# Shaping a nanobody against a PRD domain

A methionine, with its flexible, sulfur-containing side chain, sits on one helix of this binding site, amid hydrophobic neighbors and charged groups. The target is a PRD domain-containing protein from Erysipelotrichaceae, possibly just one domain of it, and the binder is a 124-residue nanobody. All structures and outcomes here are computed from models of the interface rather than measured.

Target sequence: MLKERMDILQQASVISQEVSDYVKQVIDLLEPSFSEKESGMEMFTTHLAMATQRIINQDEVEQLDEAIWNDVLKSPCYDLAEQTFITIEEMAPCKFPEGEKRFLMMHLCNLHQ

Starting nanobody: QVQLQQSGGGLVQAGGSLRLSCAASGRNFRIIMMGWFRQAPGKEREFVGGINMGGGLITYADSVRGRFTISRDDAKATVYLQMNSLKPEDTAVYYCATFILRWEGGVPNDIFIWGQGTQVTVSS

The two are predicted to dock like this:
Amino acid sequence: MLKERMDILQQASVISQEVSDYVKQVIDLLEPSFSEKESGMEMFTTHLAMATQRIINQDEVEQLDEAIWNDVLKSPCYDLAEQTFITIEEMAPCKFPEGEKRFLMMHLCNLHQ
Amino acid sequence: QVQLQQSGGGLVQAGGSLRLSCAASGRNFRIIMMGWFRQAPGKEREFVGGINMGGGLITYADSVRGRFTISRDDAKATVYLQMNSLKPEDTAVYYCATFILRWEGGVPNDIFIWGQGTQVTVSS
């Protein structure tokens, strides 16, 4: 299911094969830990694919609302989510700017709840 | 909420033509991709063709290349699938799919939305 969504996005040329392969590796890494959280994994992996492709394309995205980001910073899951983010970024074909990191951190905090 | 409205479809003889449309409506969204998938009885859903709205690139499955044409009307957020030279093998339920970026309370979300499907039947 998760990897099938990456295939669909790749077939429609929304993401490159490089991005699809990267996200599939992240799916393999995270799925054992989040097998009970299919909806959250769908949202996170889909957003990861789009964020990675935007960064490669040098596209801009609106910044996360500061009030929402402040809630993310206060999450009891923040430190664990950040460790996961660091691992995911080390695998990535690009470095994630702060704006994209914040959206990913929001989703990761939701996953780790 | 973002909604999809599919239209078109029906019964046609081999060699005939049909035009399908898919329109997205709603607030606070941007379309990233609109495309068509089809599912014949007993088969998995397969990609037919789609358009990346950001770059305008149109992609077709090999089985329909040269016979099907995708076009768009950005003002109506609508994509069309013109199906020419139809064959019995094209018989399937055709699904519009759209991939969107939608804002809810300052949060952008990347969301897949599928249409309800429309039957296309090509008789020999």
């Amino acid at each position: 299911m998760l990897k099938e969504r990456m295939d669909i996005l790749q077939q429609a040329s929304v993401i490159s094969q490089e991005v699809s392969d990267y996200v599939k590796q992240v799916i393999d890494l995270l799925e054992p830990s989040f097998s009970e959280k299919e909806s959250g994994m769908e949202m996170f992996t889909t957003h990861l694919a789009m964020a990675t492709q935007r960064i490669i394309n040098q596209d801009e995205v609106e910044q996360l609302d500061e009030a929402i980001w402040n809630d993310v910073l206060k999450s009891p899951c923040y430190d664990l989510a950040e460790q996961t983010f660091i691992t995911i970024e080390e695998m990535a074909p690009c470095k994630f700017p702060e704006g994209e990191k914040r959206f990913l951190m929001m989703h990761l905090c939701n996953l780790h709840q | 909420q973002v909604q999809l409205q599919q239209s078109g479809g029906g019964l046609v003889q081999a060699g005939g033509s049909l035009r399908l449309s898919c329109a997205a409506s709603g607030r606070n969204f941007r379309i990233i991709m609109m495309g068509w998938f089809r599912q014949a009885p007993g088969k998995e859903r397969e990609f037919v063709g789609g358009i990346n709205m950001g770059g305008g690139l149109i992609t077709y499955a090999d089985s329909v290349r040269g016979r099907f044409t995708i076009s768009r009307d950005d003002a109506k957020a609508t994509v069309y699938l013109q199906m020419n030279s139809l064959k019995p093998e094209d018989t399937a339920v055709y699904y519009c799919a759209t991939f969107i970026l939608r804002w809810e309370g300052g949060v952008p979300n990347d969301i897949f939305i599928w249409g309800q499907g429309t039957q296309v039947t090509v008789s020999s």

Numbering runs sequentially along each chain, with no antibody scheme. The methionine is target M50, met at the start by binder I32, F99 and D110. The nanobody's CDR2 loop lies by target S13, its framework covers target I8, Q11 and A12, and CDR3 reaches across to target E62, I68 and F103. Every change is made in the binder, and each trial is compared with the running best, initially the starting design.

## Trial 1

N52Y+P108L is expected to reduce affinity. In the start, binder N52 in CDR2 hydrogen-bonds to the backbone of target S13, and P108 in CDR3 rests on target F103. The variant cannot be placed reliably, so its contacts are unknown. Tyrosine may be too long to keep the backbone bond, but the two changes cannot be separated.

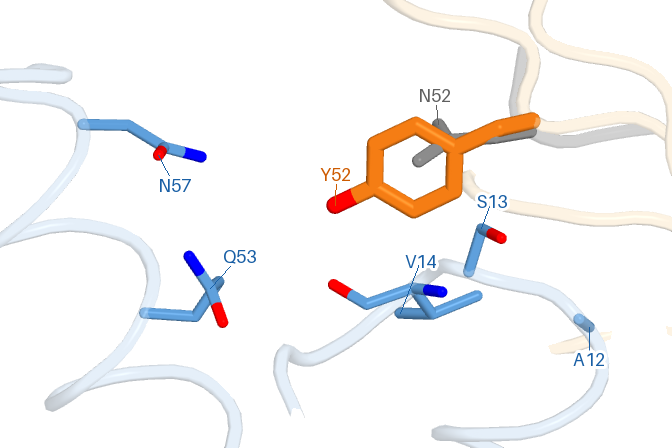
N52Y laid onto the earlier pose near target A12, S13 and V14, with the old side chain gray, the new one orange and target residues blue. Here and below, any dashes link polar atoms that lie close in one sampled model; the text counts only contacts that most of the models share.

## Trial 2

I32F+D110I is expected to give a weaker binder. Binder I32 in CDR1 and D110 in CDR3 both lie against target M50, and D110 hydrogen-bonds to target H47. No dependable pose emerges. Isoleucine cannot make that side-chain bond, and phenylalanine needs more room, so either could contribute.

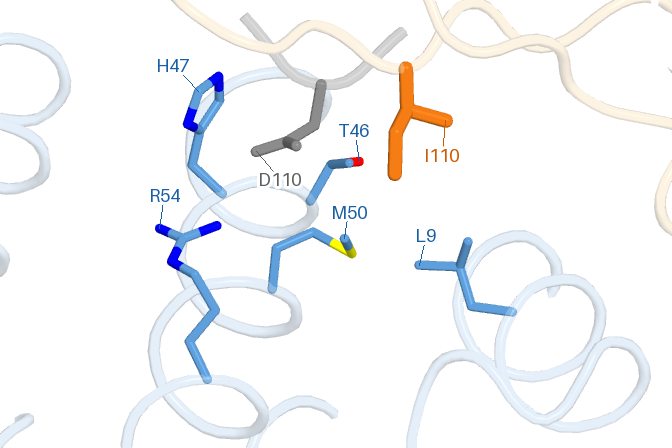
D110I beside target T46, H47, M50 and R54.

## Trial 3

With F99R+G105S, affinity is expected to fall. Binder F99 in CDR3 occupies a largely hydrophobic patch of target L9, V14, T46 and M50, while G105 only grazes target I68. The new arrangement is uncertain, though burying arginine's charge in that patch would plausibly be costly.

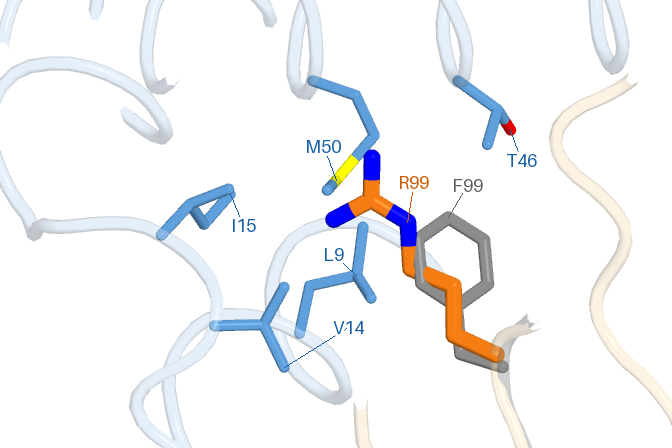
F99R laid onto the earlier pose among target L9, V14, T46 and M50.

## Trial 4

F99Y+P108N is also expected to bind more weakly. The changes add a hydroxyl at the hydrophobic patch and put an amide where proline meets target F103. Without a trustworthy pose, we can only infer that added polarity or bulk may suit these surfaces poorly.

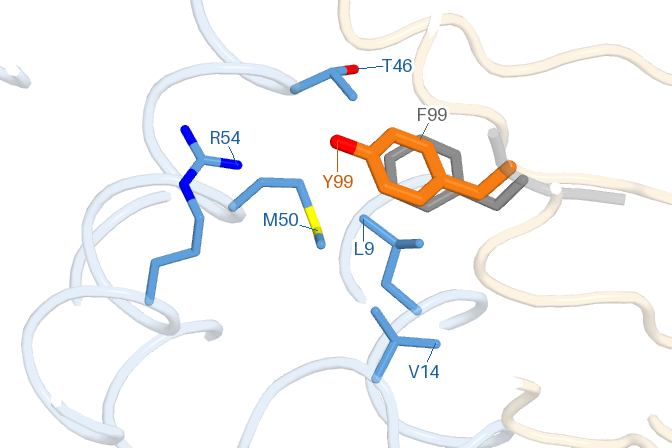
F99Y with target L9, V14, T46, M50 and R54.

## Trial 5

P108S+N109D is expected to leave affinity about the same, and is not kept. Serine only skims target H47, E62 and F103, while binder 109 stays at the fringe of target M43 and H107. Binder W103 no longer lies against target E62, but D110 gains a salt bridge to target R54. The gains and losses may cancel.

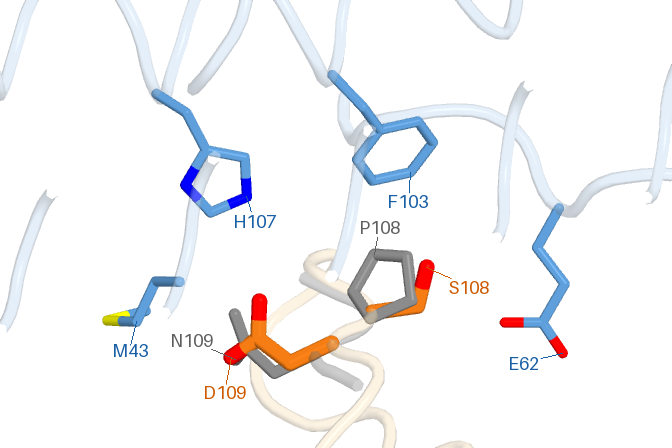
P108S+N109D near target M43, E62, F103 and H107.

## Trial 6

N52H+G106K is expected to lower affinity. It replaces the asparagine bonded to target S13 and a CDR3 glycine that brushes target L64, D65 and I68. Lysine might seem a partner for D65, but no reliable pose supports that. Histidine's different geometry or the loss of glycine's flexibility could be responsible.

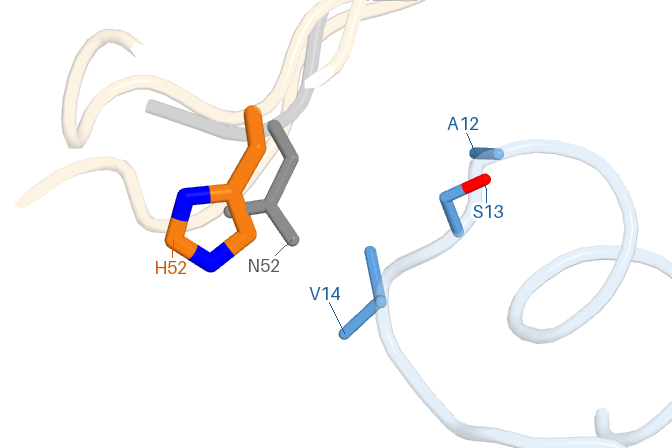
N52H laid onto the earlier pose beside target A12, S13 and V14.

## Trial 7

L57F+D110S makes an expected weaker binder. Binder L57 in CDR2 sits against target S13, and D110 reaches target H47 and M50. The variant's placement is unresolved. Serine may be too short to reach those partners, or phenylalanine may crowd the S13 loop.

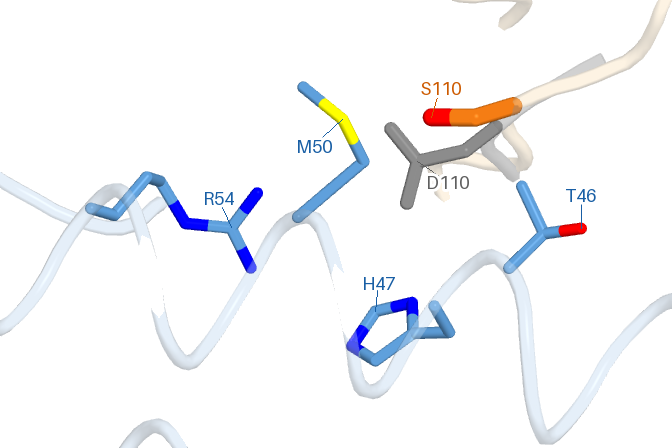
D110S with target T46, H47, M50 and R54.

## Trial 8

For G106D+F112H, the expectation is reduced affinity. Binder F112 in CDR3 covers target I8 and L9, and histidine is a smaller, more polar cover. Aspartate at binder 106 could also bring like charges together near target D65. Both ideas are tentative, since the model finds no convincing pose.

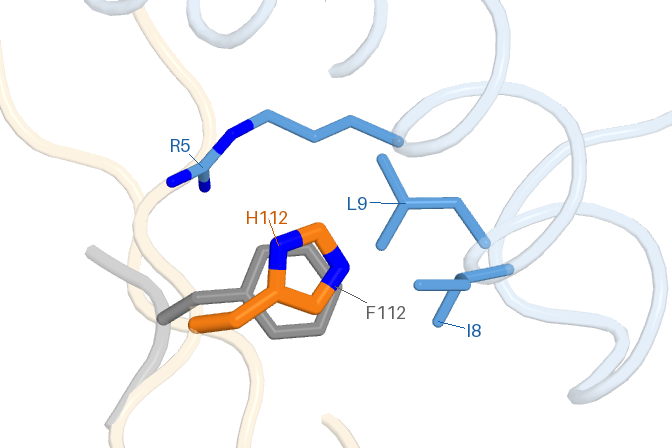
F112H laid onto the earlier pose by target R5, I8 and L9.

## Trial 9

L57F+V107Q is expected to weaken binding. Binder V107 in CDR3 nestles against target I68 and M106, nonpolar partners with little to offer glutamine's amide. The new contacts cannot be trusted. L57F has now appeared in two losing pairs, but never alone.

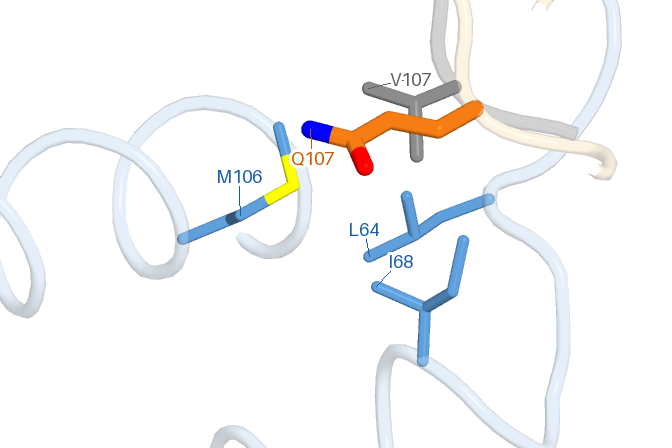
V107Q near target L64, I68 and M106.

## Trial 10

G55N+F99L is expected to enhance affinity greatly, and becomes the running best. Binder 55 in CDR2 has no lasting target contact before or after. Leucine at 99 keeps target L9 and M50 but gives up V14 and T46, and binder I32 draws back from M50.

The shrinking contact does not itself explain the gain. A smaller, still nonpolar side chain may let the surfaces settle together, which fits the arginine and tyrosine results, though G55N could act indirectly.

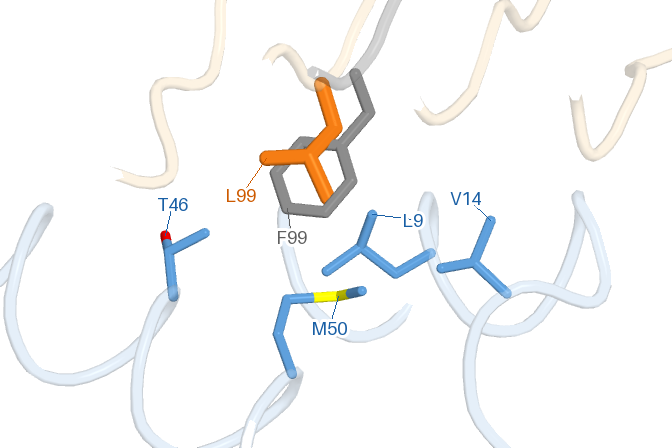
F99L among target L9, V14, T46 and M50.

## Trial 11

G105I+F112Y is expected to be a far weaker binder. In the running best, binder F112 lies across target R5, I8 and L9, and G105 is at the edge of target I68. The variant has no credible pose. The hydroxyl may lack a partner, or branched isoleucine may strain the loop.

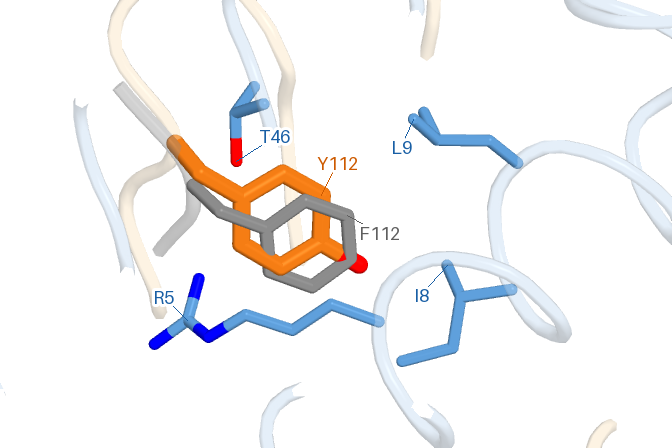
F112Y beside target R5, I8, L9 and T46.

## Trial 12

G50L+G105L is expected to reduce affinity. Binder L50 in CDR2 reaches target Q11 and A12, where glycine had no stable contact, while L105 still only grazes target I68. Binder I32 gains target V14, M33 gains I8, and N52 bonds to the A12 backbone. However, binder F47 loses target A12, and T59 loses its hydrogen bond to S13. Filling the space may displace useful neighbors.

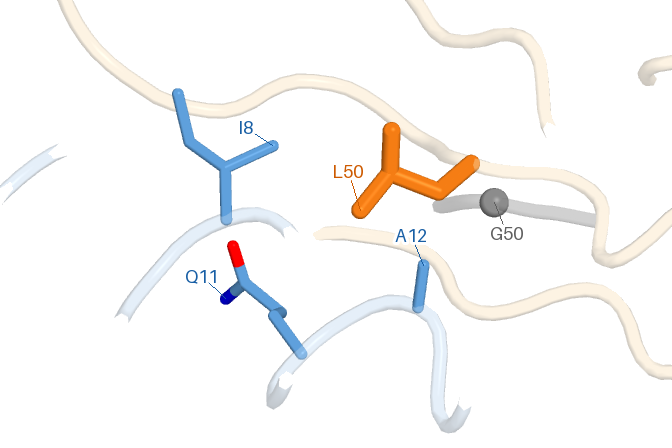
G50L with target I8, Q11 and A12.

## Trial 13

W103Y+P108L is expected to bind much more strongly, and both changes carry forward. In CDR3, tryptophan's hydrogen bond to target E62 gives way to a tyrosine that rests on E62 and bonds to the target Q63 backbone. Leucine keeps target F103 and adds V61. Binder G106 now forms a backbone-to-backbone hydrogen bond with target D65, and D110 leans on target H47 and makes a salt bridge to R54.

A better-seated CDR3 appears to outweigh the contacts lost by binder F47, T59 and V107 with target A12, S13 and I68, respectively. P108L was also in the losing pair of trial 1, so its partner change or background evidently matters.

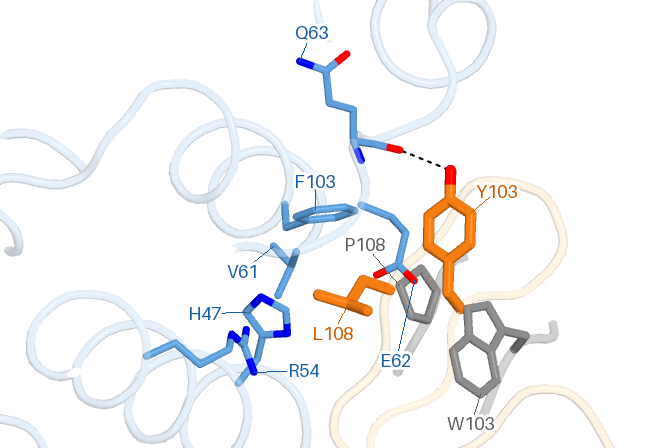
W103Y+P108L near target H47, R54, V61, E62, Q63 and F103.

## Trial 14

M53F+D110Y is expected to enhance affinity, giving a new running best. Binder 53 in CDR2 stays clear of the target. Tyrosine at 110 gives up aspartate's hydrogen bond to target H47 and salt bridge to R54, but spreads over T46, H47 and M50 and hydrogen-bonds to R54. Binder F47, T59 and L99 regain target A12, S13 and T46, while L108 loses target V61 and F112 loses L9.

A broad ring with a polar tip seems well matched here, offering a combination that isoleucine and serine lack. A contribution from M53F remains possible.

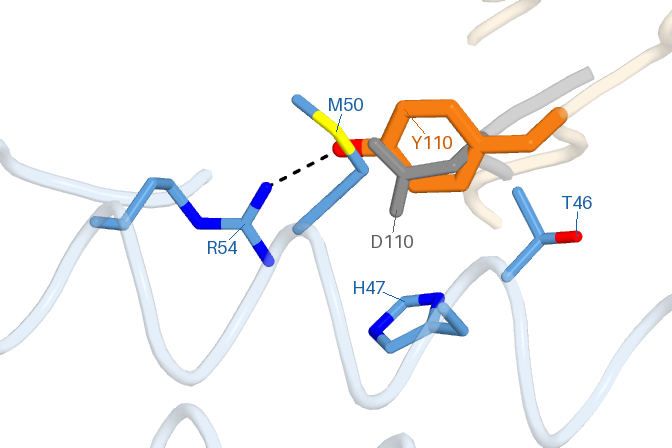
D110Y against target T46, H47, M50 and R54.

## Trial 15

With G105R+Y110F, a large drop in affinity is expected. Phenylalanine still covers target T46, H47 and M50, but has no hydroxyl for R54. Arginine, like the glycine before it, only brushes target D65 and I68. Binder L108 loses target E62, while F112 recovers L9. The missing hydrogen bond and a less flexible loop are both plausible costs.

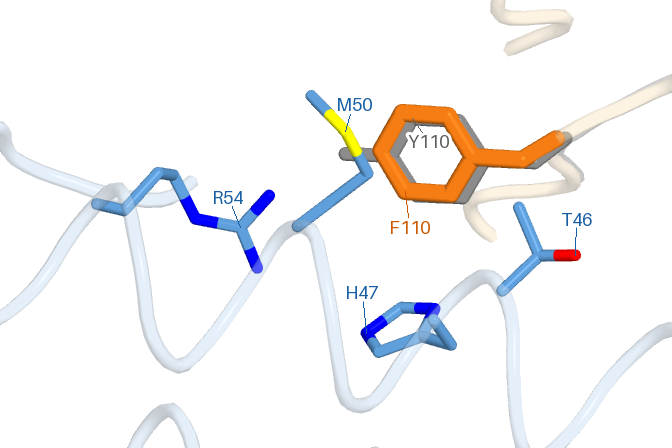
Y110F beside target T46, H47, M50 and R54.

## Trial 16

L108F+Y110F is expected to be a weaker binder. The bond to target R54 disappears again, and F112 again recovers target L9. Binder F108 keeps target H47 and F103 but loses E62, and the hydrogen bonds from binder Y103 and G106 to the target Q63 and D65 backbone are gone. The larger ring may push the loop out of register.

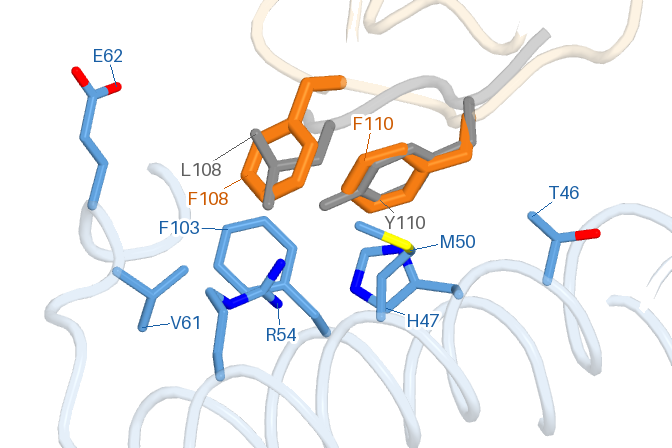
L108F+Y110F among target H47, M50, R54, E62 and F103.

## Trial 17

R30Q+Y103H is expected to make little difference to affinity, so the running best stands. Binder 30 in CDR1 loses a marginal contact with target E62. Histidine at 103 only skims E62 and drops the Q63 backbone bond, while binder F112 regains target L9. Tyrosine's contacts therefore seem dispensable here, or else compensated.

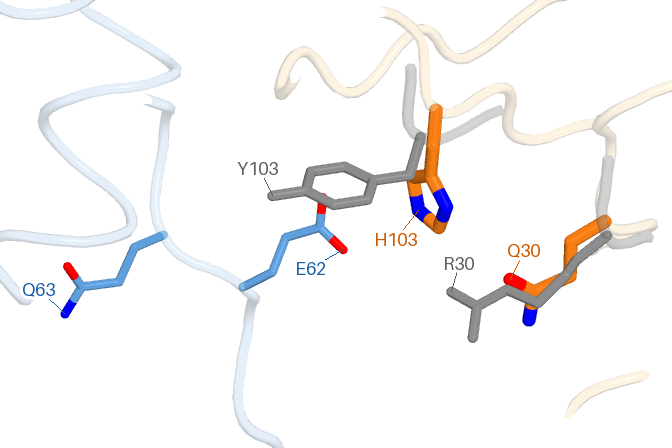
R30Q+Y103H near target E62 and Q63.

## Trial 18

L108Y+F112D is expected to reduce affinity sharply. Binder Y108 adds a hydrogen bond to target E62 but leaves H47, and D112 forms a salt bridge to target R5 but uncovers I8. Binder L99 loses target M50, and Y103 loses its hold on E62 and Q63. The new polar links apparently cannot pay for the lost fit.

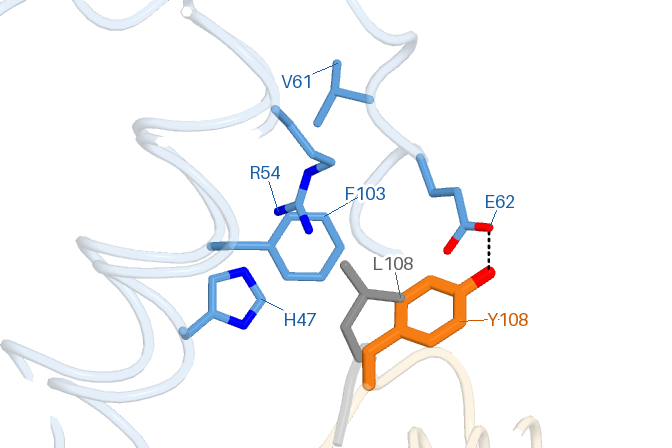
L108Y with target H47, R54, V61, E62 and F103.

## Trial 19

R30K+I32Y is expected to give a much weaker binder. Lysine loses arginine's faint contact with target E62. Tyrosine presses on target M50, where isoleucine only grazed V14 and M50. Binder L99 loses target T46, while F112 gains L9. Crowding near M50 would fit the earlier I32F pair too, but the contacts do not explain a loss this large.

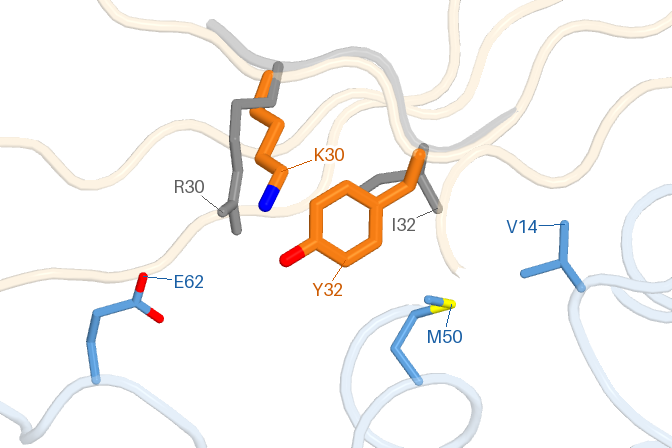
R30K+I32Y near target V14, M50 and E62.

## What this target wants

The best design comes from trial 14 and carries M53F+G55N+F99L+W103Y+P108L+D110Y. It is expected to be a far stronger binder than the start, and its interface is predicted with confidence.

Final nanobody: QVQLQQSGGGLVQAGGSLRLSCAASGRNFRIIMMGWFRQAPGKEREFVGGINFGNGLITYADSVRGRFTISRDDAKATVYLQMNSLKPEDTAVYYCATLILRYEGGVLNYIFIWGQGTQVTVSS

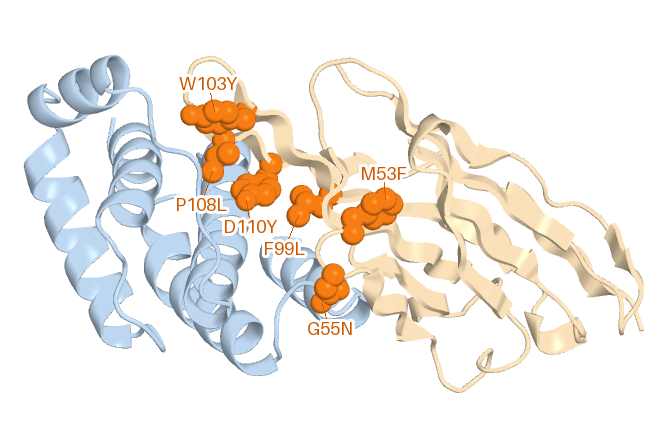
The whole final complex, with the target pale blue, the binder pale orange and side chains that differ from the start as orange spheres.

Because the changes came in pairs, preferences at single positions are inferences. Around target M50, the predictions favor a compact hydrophobic leucine at binder 99 and a tyrosine at 110, whose ring covers target T46, H47 and M50 while its hydroxyl reaches R54. They favor leucine at binder 108 against target F103, and phenylalanine at 112, which joins framework F37 and W114 over target I8. Tyrosine at binder 103 meets target E62 and Q63, although histidine appears tolerated.

The supporting contacts come from binder N52, L57 and T59 around target S13, M33 and F47 around target A12, V107 against target M106, and the G106 backbone bonded to target D65. Binder R45 adds a salt bridge to target E4.

The predictions argue against larger or charged residues at binder 99, aromatic rings at 32 and 108, added polarity at 107 and 112, and replacing N52 or the glycines at 50, 105 and 106. They favor close nonpolar fit, with hydrogen bonds that can form without displacing it.